A nanobody against an archaeal DUF1844 protein

Our target is a DUF1844 domain-containing protein from a Candidatus Bathyarchaeota archaeon: MSDPSGQPVELLQLDIEEILQFFISVTSTKSVLYLGANLTADQEPNKDLEKARISIDTTRMLVETLKPLISKEEAKQLNEVVSNLQLAYVKEAD

Our starting binder is this nanobody: EVQLVESGGGLVQAGGSLRLSCAASGFFLVVNNNYWYRQAPGKEREWVAAIYLFGRTDYADSVKGRFTISRDNSKNTVYLQMNSLKPEDTAVYYCNVAPGPPTRFGYSYWGQGTQVTVSS

Backbone model:
């Protein structure tokens, strides 16, 4: 198998499970950034609680859609990620 | 801050073992693909191992059967267990995180690297 990160594919070439995985990665990462994290130490946070809520809710819906296609253990792990994002949102919204 | 920190490198005799760690802060490894790469002096960086969002793993042919990638989600840490080490495994090893299947528009984050030296 060749270098998986060195051979990018177009999104339309992916099966739906892979597309869901891709967007779960992206929306969960955006959620963390909108909650006030930054990508580098010298970057200002992009805290935006309204967009954090949108991205967290989107992550949850994507995870719910993916769950029938993955193992119970993987589903539990993704549910824990969503729960942790929701808790972090509540703490930041205080 | 989003950070990836590798550790566990060092000097080891051929035939020996090392376990590398990549601890992440500021985001969740479990919702991303996680990779190990290595770069030997004078060579291009090459892919070593992957663990995907659903826990499937893949390995470069040169390390199959000797290396094992794993993830501990409670510690937000990815590991590379390296057994039966050879001098040609000598390199700086890098942790990399990216979204699911690689696409032209995905992100990619790298750690600082940890040196592995295998003496004969």

Numbering runs sequentially along each chain. The binder's CDR3 reaches from the target's N-terminal stretch to the helix carrying Phe22, Ser25 and Thr29. CDR1 lies against target Val81 and Leu85, CDR2 meets Gln21, and the framework touches the N-terminus and the loop around Leu39. Every structure and effect here is computed by modelling the interface, and none is measured. Each step mutates the working design, the best so far.

What do F105M and G106T, in CDR3, do to complex formation? The old residues only graze target Glu10 and Phe22, respectively. Complex formation is predicted to be disfavoured. Neither replacement holds a contact, and binder Pro102 loses its backbone hydrogen bond to target Val9. Perhaps the loop needs glycine's flexibility, though we cannot separate the two mutations.

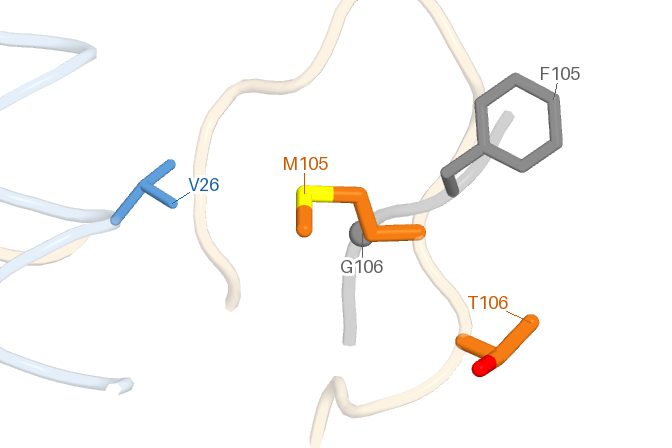
F105M and G106T near target Val26, with the old binder overlaid on the new pose, old side chains gray, new ones orange and target residues blue. Each close-up shows one of several predicted models, with close polar atoms joined by dashes; the text goes by what most predictions agree on, which may be fewer bonds.

Is Y109M worth making, where CDR3's tyrosine rests on target Leu39? Not for binding; no change is expected. Methionine reaches the same leucine, so a greasy side chain seems sufficient.

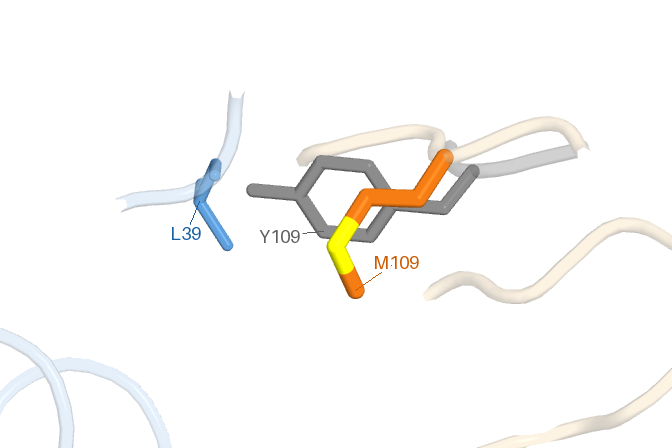
Y109M beside target Leu39.

After G55K, at a CDR2 glycine with no lasting target contact, how well does the nanobody bind? Probably about as well as before. The lysine merely brushes target Gln77.

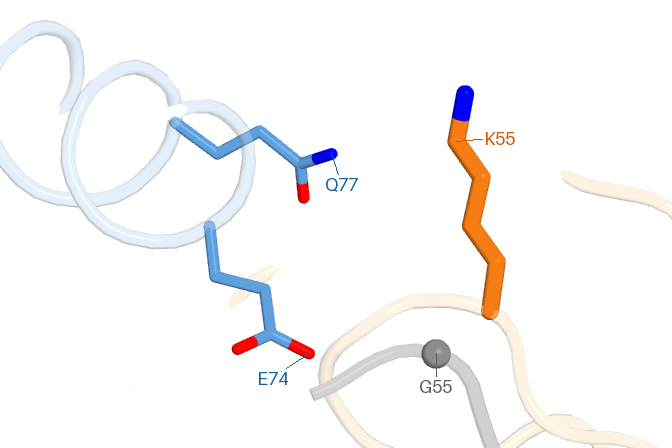
G55K with target Glu74 and Gln77.

CDR1's Tyr35 lies against target Pro4 and Ser5, so what follows from Y35T? Complex formation is predicted to be unaffected. Threonine loses touch, and binder Tyr37 gives up its hydrogen bonds to target Asp3 and Ser5, suggesting that these contacts contribute little.

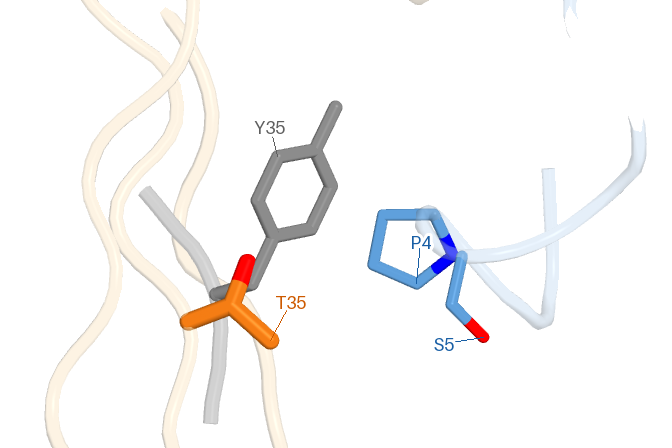
Y35T with target Pro4 and Ser5.

Would P102R pay? This CDR3 proline touches target Pro4 and Ser5 and shares a backbone hydrogen bond with Val9. No change in binding is expected. Arginine trades those contacts for a hydrogen bond to Pro4's backbone, and we keep the proline.

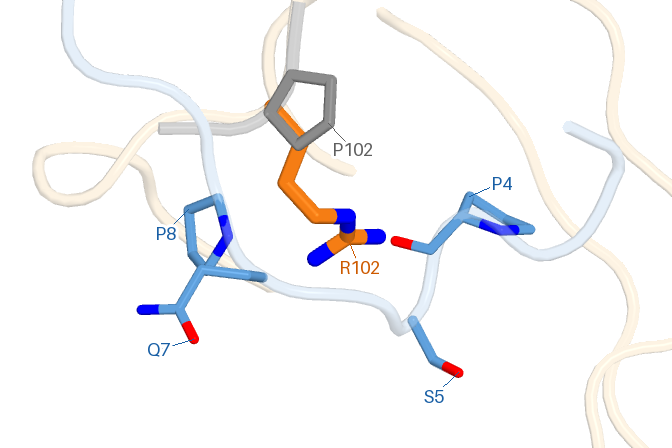
P102R with target Pro4, Ser5, Gln7 and Pro8.

How well does the nanobody bind after G26A and P99K? CDR1's Gly26 skims target Val32 and Ala37, while CDR3's Pro99 sits against Phe22. Probably less well than before. The model finds no convincing placement, so there are no new contacts to read. A charge beside an aromatic ring, in place of a rigid proline, may be costly, but neither mutation is isolated.

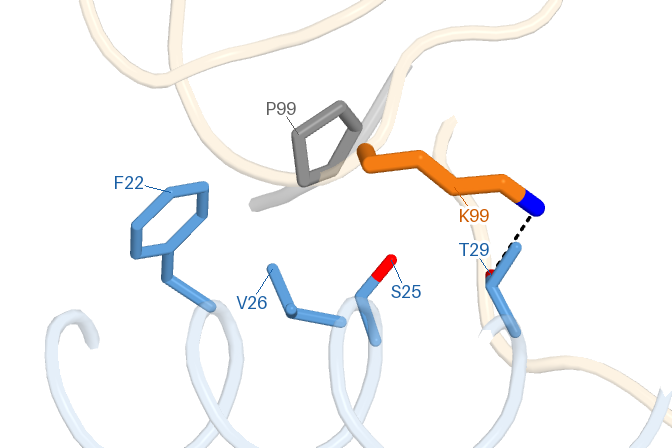
P99K with target Phe22, Ser25, Val26 and Thr29.

What about G26W alone, replacing that same lightly touching glycine? Complex formation is predicted to be favoured. Tryptophan covers target Val32, Leu35 and Ala37, where a helix gives way to a loop. Binder Phe27 picks up target Asn84 as Phe28 leaves Val81, Asn84 and Leu85. Burying the hydrophobic patch probably explains the gain, and G26W joins the working design.

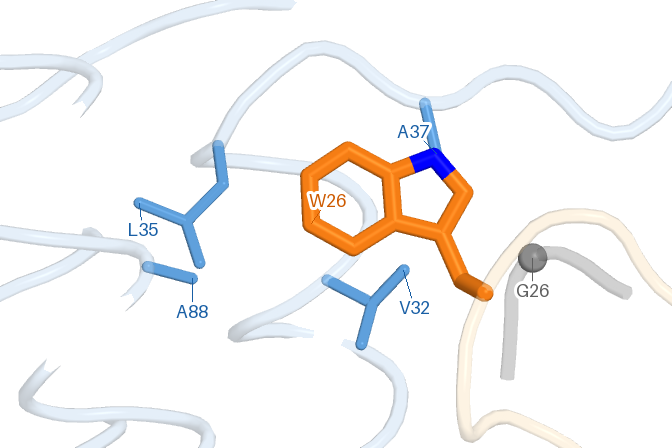
G26W with target Val32, Leu35, Ala37 and Ala88.

Are F28T and Y109L worthwhile, with Phe28 now against target Thr29 and Tyr109 against Leu39? Not for binding, which is expected to hold steady. Threonine makes no stable contact, so the ring at 28 looks dispensable. Leucine, like methionine earlier, keeps hold of Leu39.

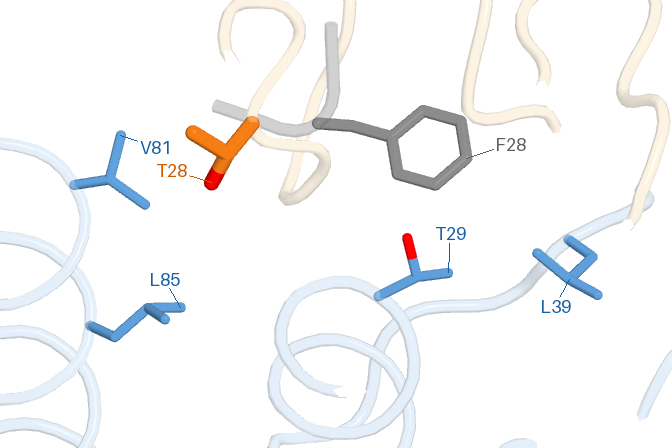
F28T with target Thr29, Leu39, Val81 and Leu85.

Where do Y35H and G100V leave binding? Tyr35 touches target Pro4, and CDR3's Gly100 just reaches Ser25. Probably about where it was. Histidine only grazes Ser5, while valine's backbone hydrogen-bonds to target Phe22 and Ser25. Binder Leu53 loses target Gln21, so gains and losses may cancel.

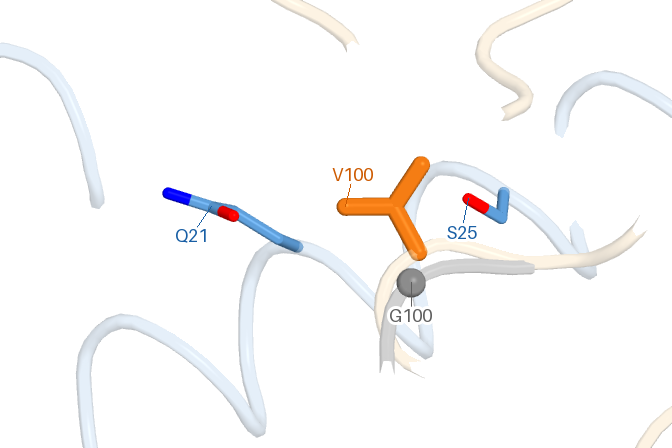
G100V with target Gln21 and Ser25.

How does P99Y, replacing the proline against target Phe22, affect complex formation? It is predicted to be disfavoured. Tyrosine lies against Ser25 and Thr29 instead, and binder Tyr107 loses its hydrogen bond to Ser25's backbone. As may be true of lysine, a long side chain here seems to disturb CDR3's seating.

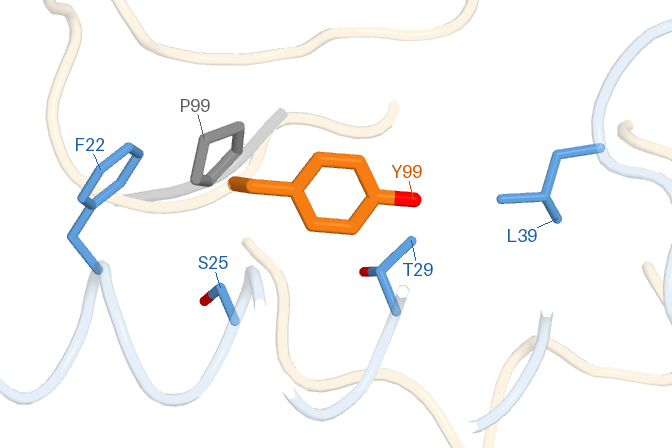
P99Y with target Phe22, Ser25, Thr29 and Leu39.

Are L53M and G100D worth it? CDR2's Leu53 touches target Gln21 and hydrogen-bonds through its backbone to Gln77, while Gly100 hardly meets Ser25. Probably, yes; a gain in binding is predicted. Methionine preserves leucine's contacts. Aspartate makes the backbone bonds that valine made and also hydrogen-bonds to Gln21, whose amide suits a carboxylate. That may be the difference, though neither mutation is tested alone. Both enter the working design.

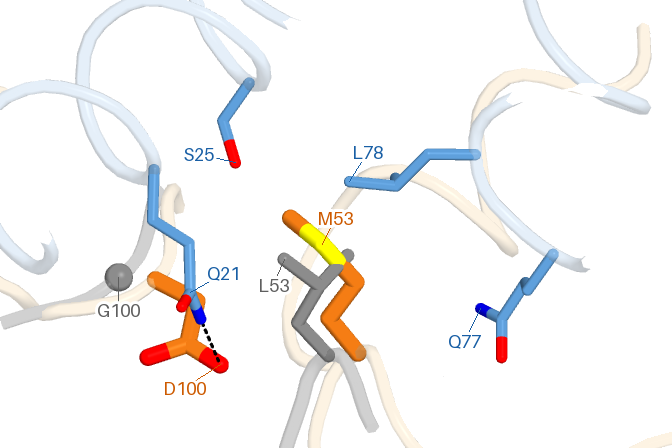
L53M and G100D with target Gln21, Ser25, Gln77 and Leu78.

After Y35F, which strips the hydroxyl from the ring touching target Pro4 and Ser5, how well does the nanobody bind? Probably much as before. Phenylalanine keeps Pro4 and lets go of Ser5. Together with threonine and histidine, it marks this position as tolerant.

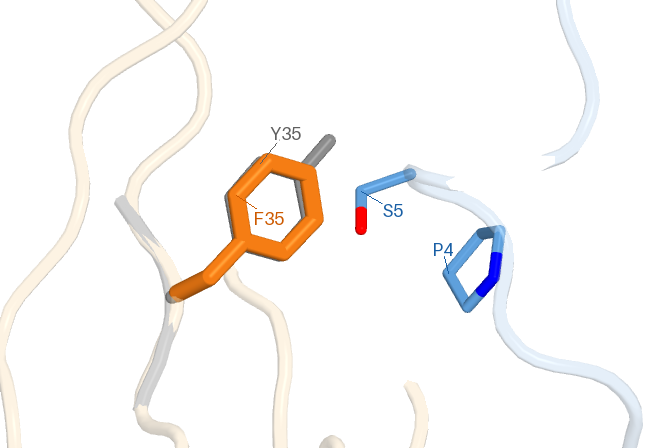
Y35F with target Pro4 and Ser5.

What happens when W26V shrinks the side chain covering target Val32, Leu35 and Ala37? Complex formation is predicted to be essentially unchanged. Valine retains only Val32, which suggests that this is the part of the patch that counts. Tryptophan stays.

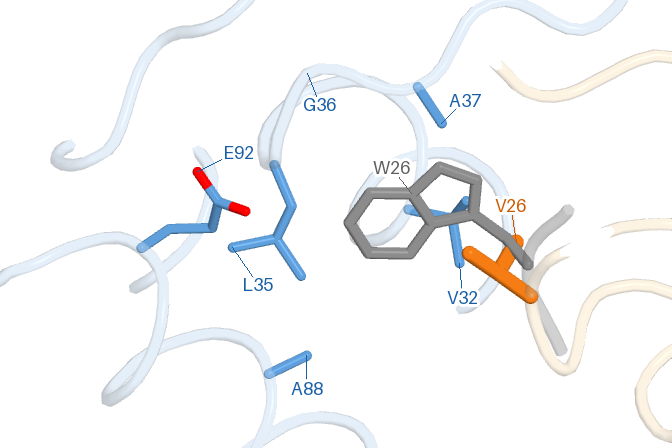
W26V with target Val32, Leu35, Ala37 and nearby residues.

Should we make T103E and G106R in CDR3? Thr103 nestles against target Leu11 and Phe22, and Gly106 grazes Phe22. Probably not; binding is predicted to fall. The pose shifts, glutamate ends up against target Gly6, and arginine finds no lasting partner. Charge plausibly suits this hydrophobic surface poorly, although losing Gly106, as in the first step, could also be responsible.

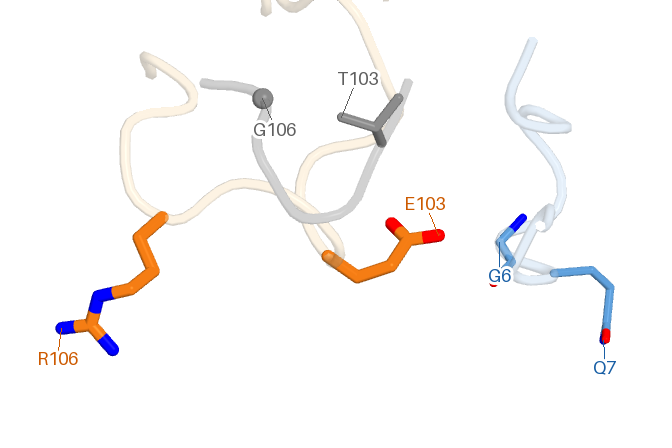
T103E and G106R with target Gly6 and Gln7, the old binder overlaid on the new pose.

And how good is binding after W26G takes the tryptophan off target Val32, Leu35 and Ala37? Probably weaker than before. Glycine scarcely reaches Val32, binder Phe27 loses target Asn84 and Leu85, and Phe28 returns to Val81 and Leu85. A hydrophobic side chain at 26, whether tryptophan or valine, appears to anchor CDR1.

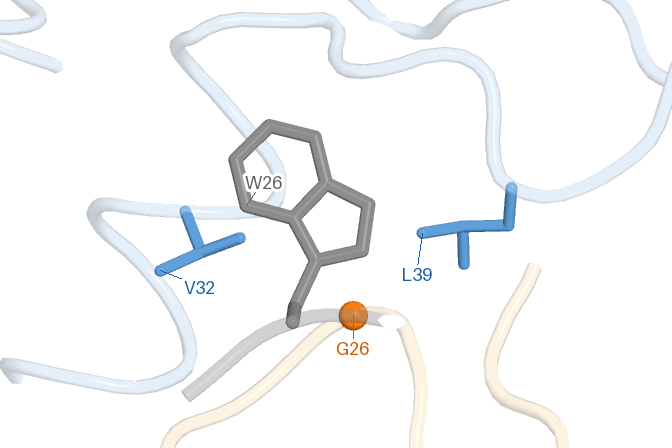
W26G with target Val32 and Leu39, the old binder overlaid on the new pose.

What do F28V and R104S do? Phe28 now touches target Val32 and Leu39. CDR3's Arg104 lies along Pro8 and Glu10, with a salt bridge to Glu10 and a backbone hydrogen bond to Val9. Complex formation is predicted to be favoured. Valine keeps Leu39, serine only brushes Pro8 and Val9, and binder Phe105 settles against target Phe22. That hydrophobic contact may outweigh the salt bridge, but we cannot credit either mutation alone. The working design takes both.

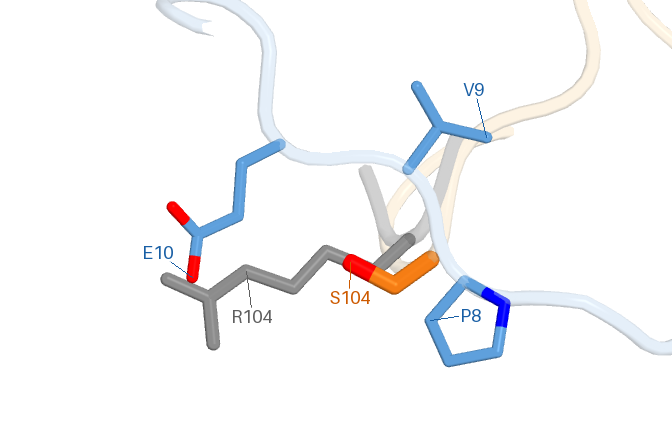
R104S with target Pro8, Val9 and Glu10.

Is there anything in Y59R, at a CDR2 tyrosine with no steady hold on the target? Not for binding; no change is expected. Arginine also stays out of contact.

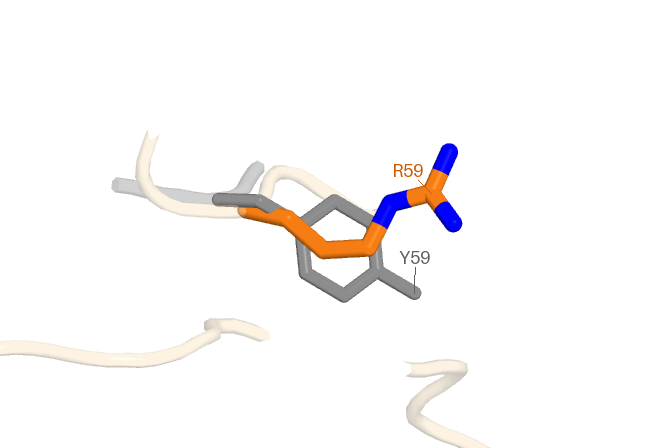
Y59R, with no target residue close enough to draw.

The best design overall carries G26W, F28V, L53M, G100D and R104S: EVQLVESGGGLVQAGGSLRLSCAASWFVLVVNNNYWYRQAPGKEREWVAAIYMFGRTDYADSVKGRFTISRDNSKNTVYLQMNSLKPEDTAVYYCNVAPDPPTSFGYSYWGQGTQVTVSS

It is predicted to bind far better than the start, although the modelled interface is only moderately confident.

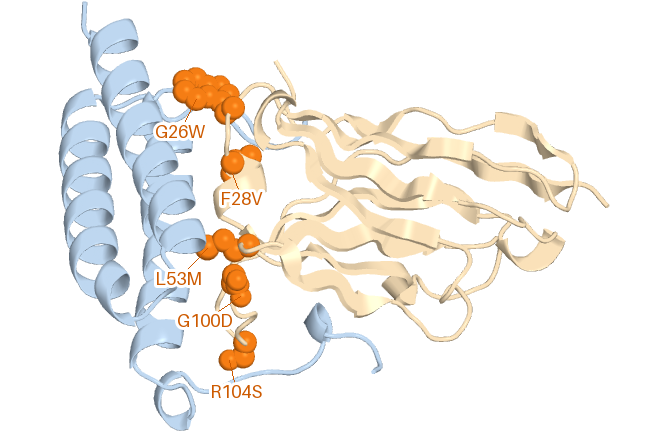
The final complex, with the target pale blue, the binder pale orange and the changed side chains as orange spheres.

So what does this target want? The predictions favour hydrophobic cover for Val32 from binder position 26, with tryptophan also reaching Leu35 and Ala37, and Phe27 alongside on Asn84 and Leu85. They favour a CDR3 wrapped around target Phe22 through Pro99, Pro101, Thr103 and Phe105, with Tyr107 hydrogen-bonding to Ser25 and Thr29. Asp100 adds backbone bonds to Phe22 and Ser25, though its bond to Gln21 is absent from the final model. Met53 and Phe54 hold the region around target Gln77, and Leu39 accepts aromatic or aliphatic partners at 109.

Contacts with the target's N-terminal stretch, including the Glu10 salt bridge, appear negotiable. The predictions argue against glycine at 26 and long side chains at 99 and, less certainly because the mutations came in pairs, against charge at 103 or replacing Gly106.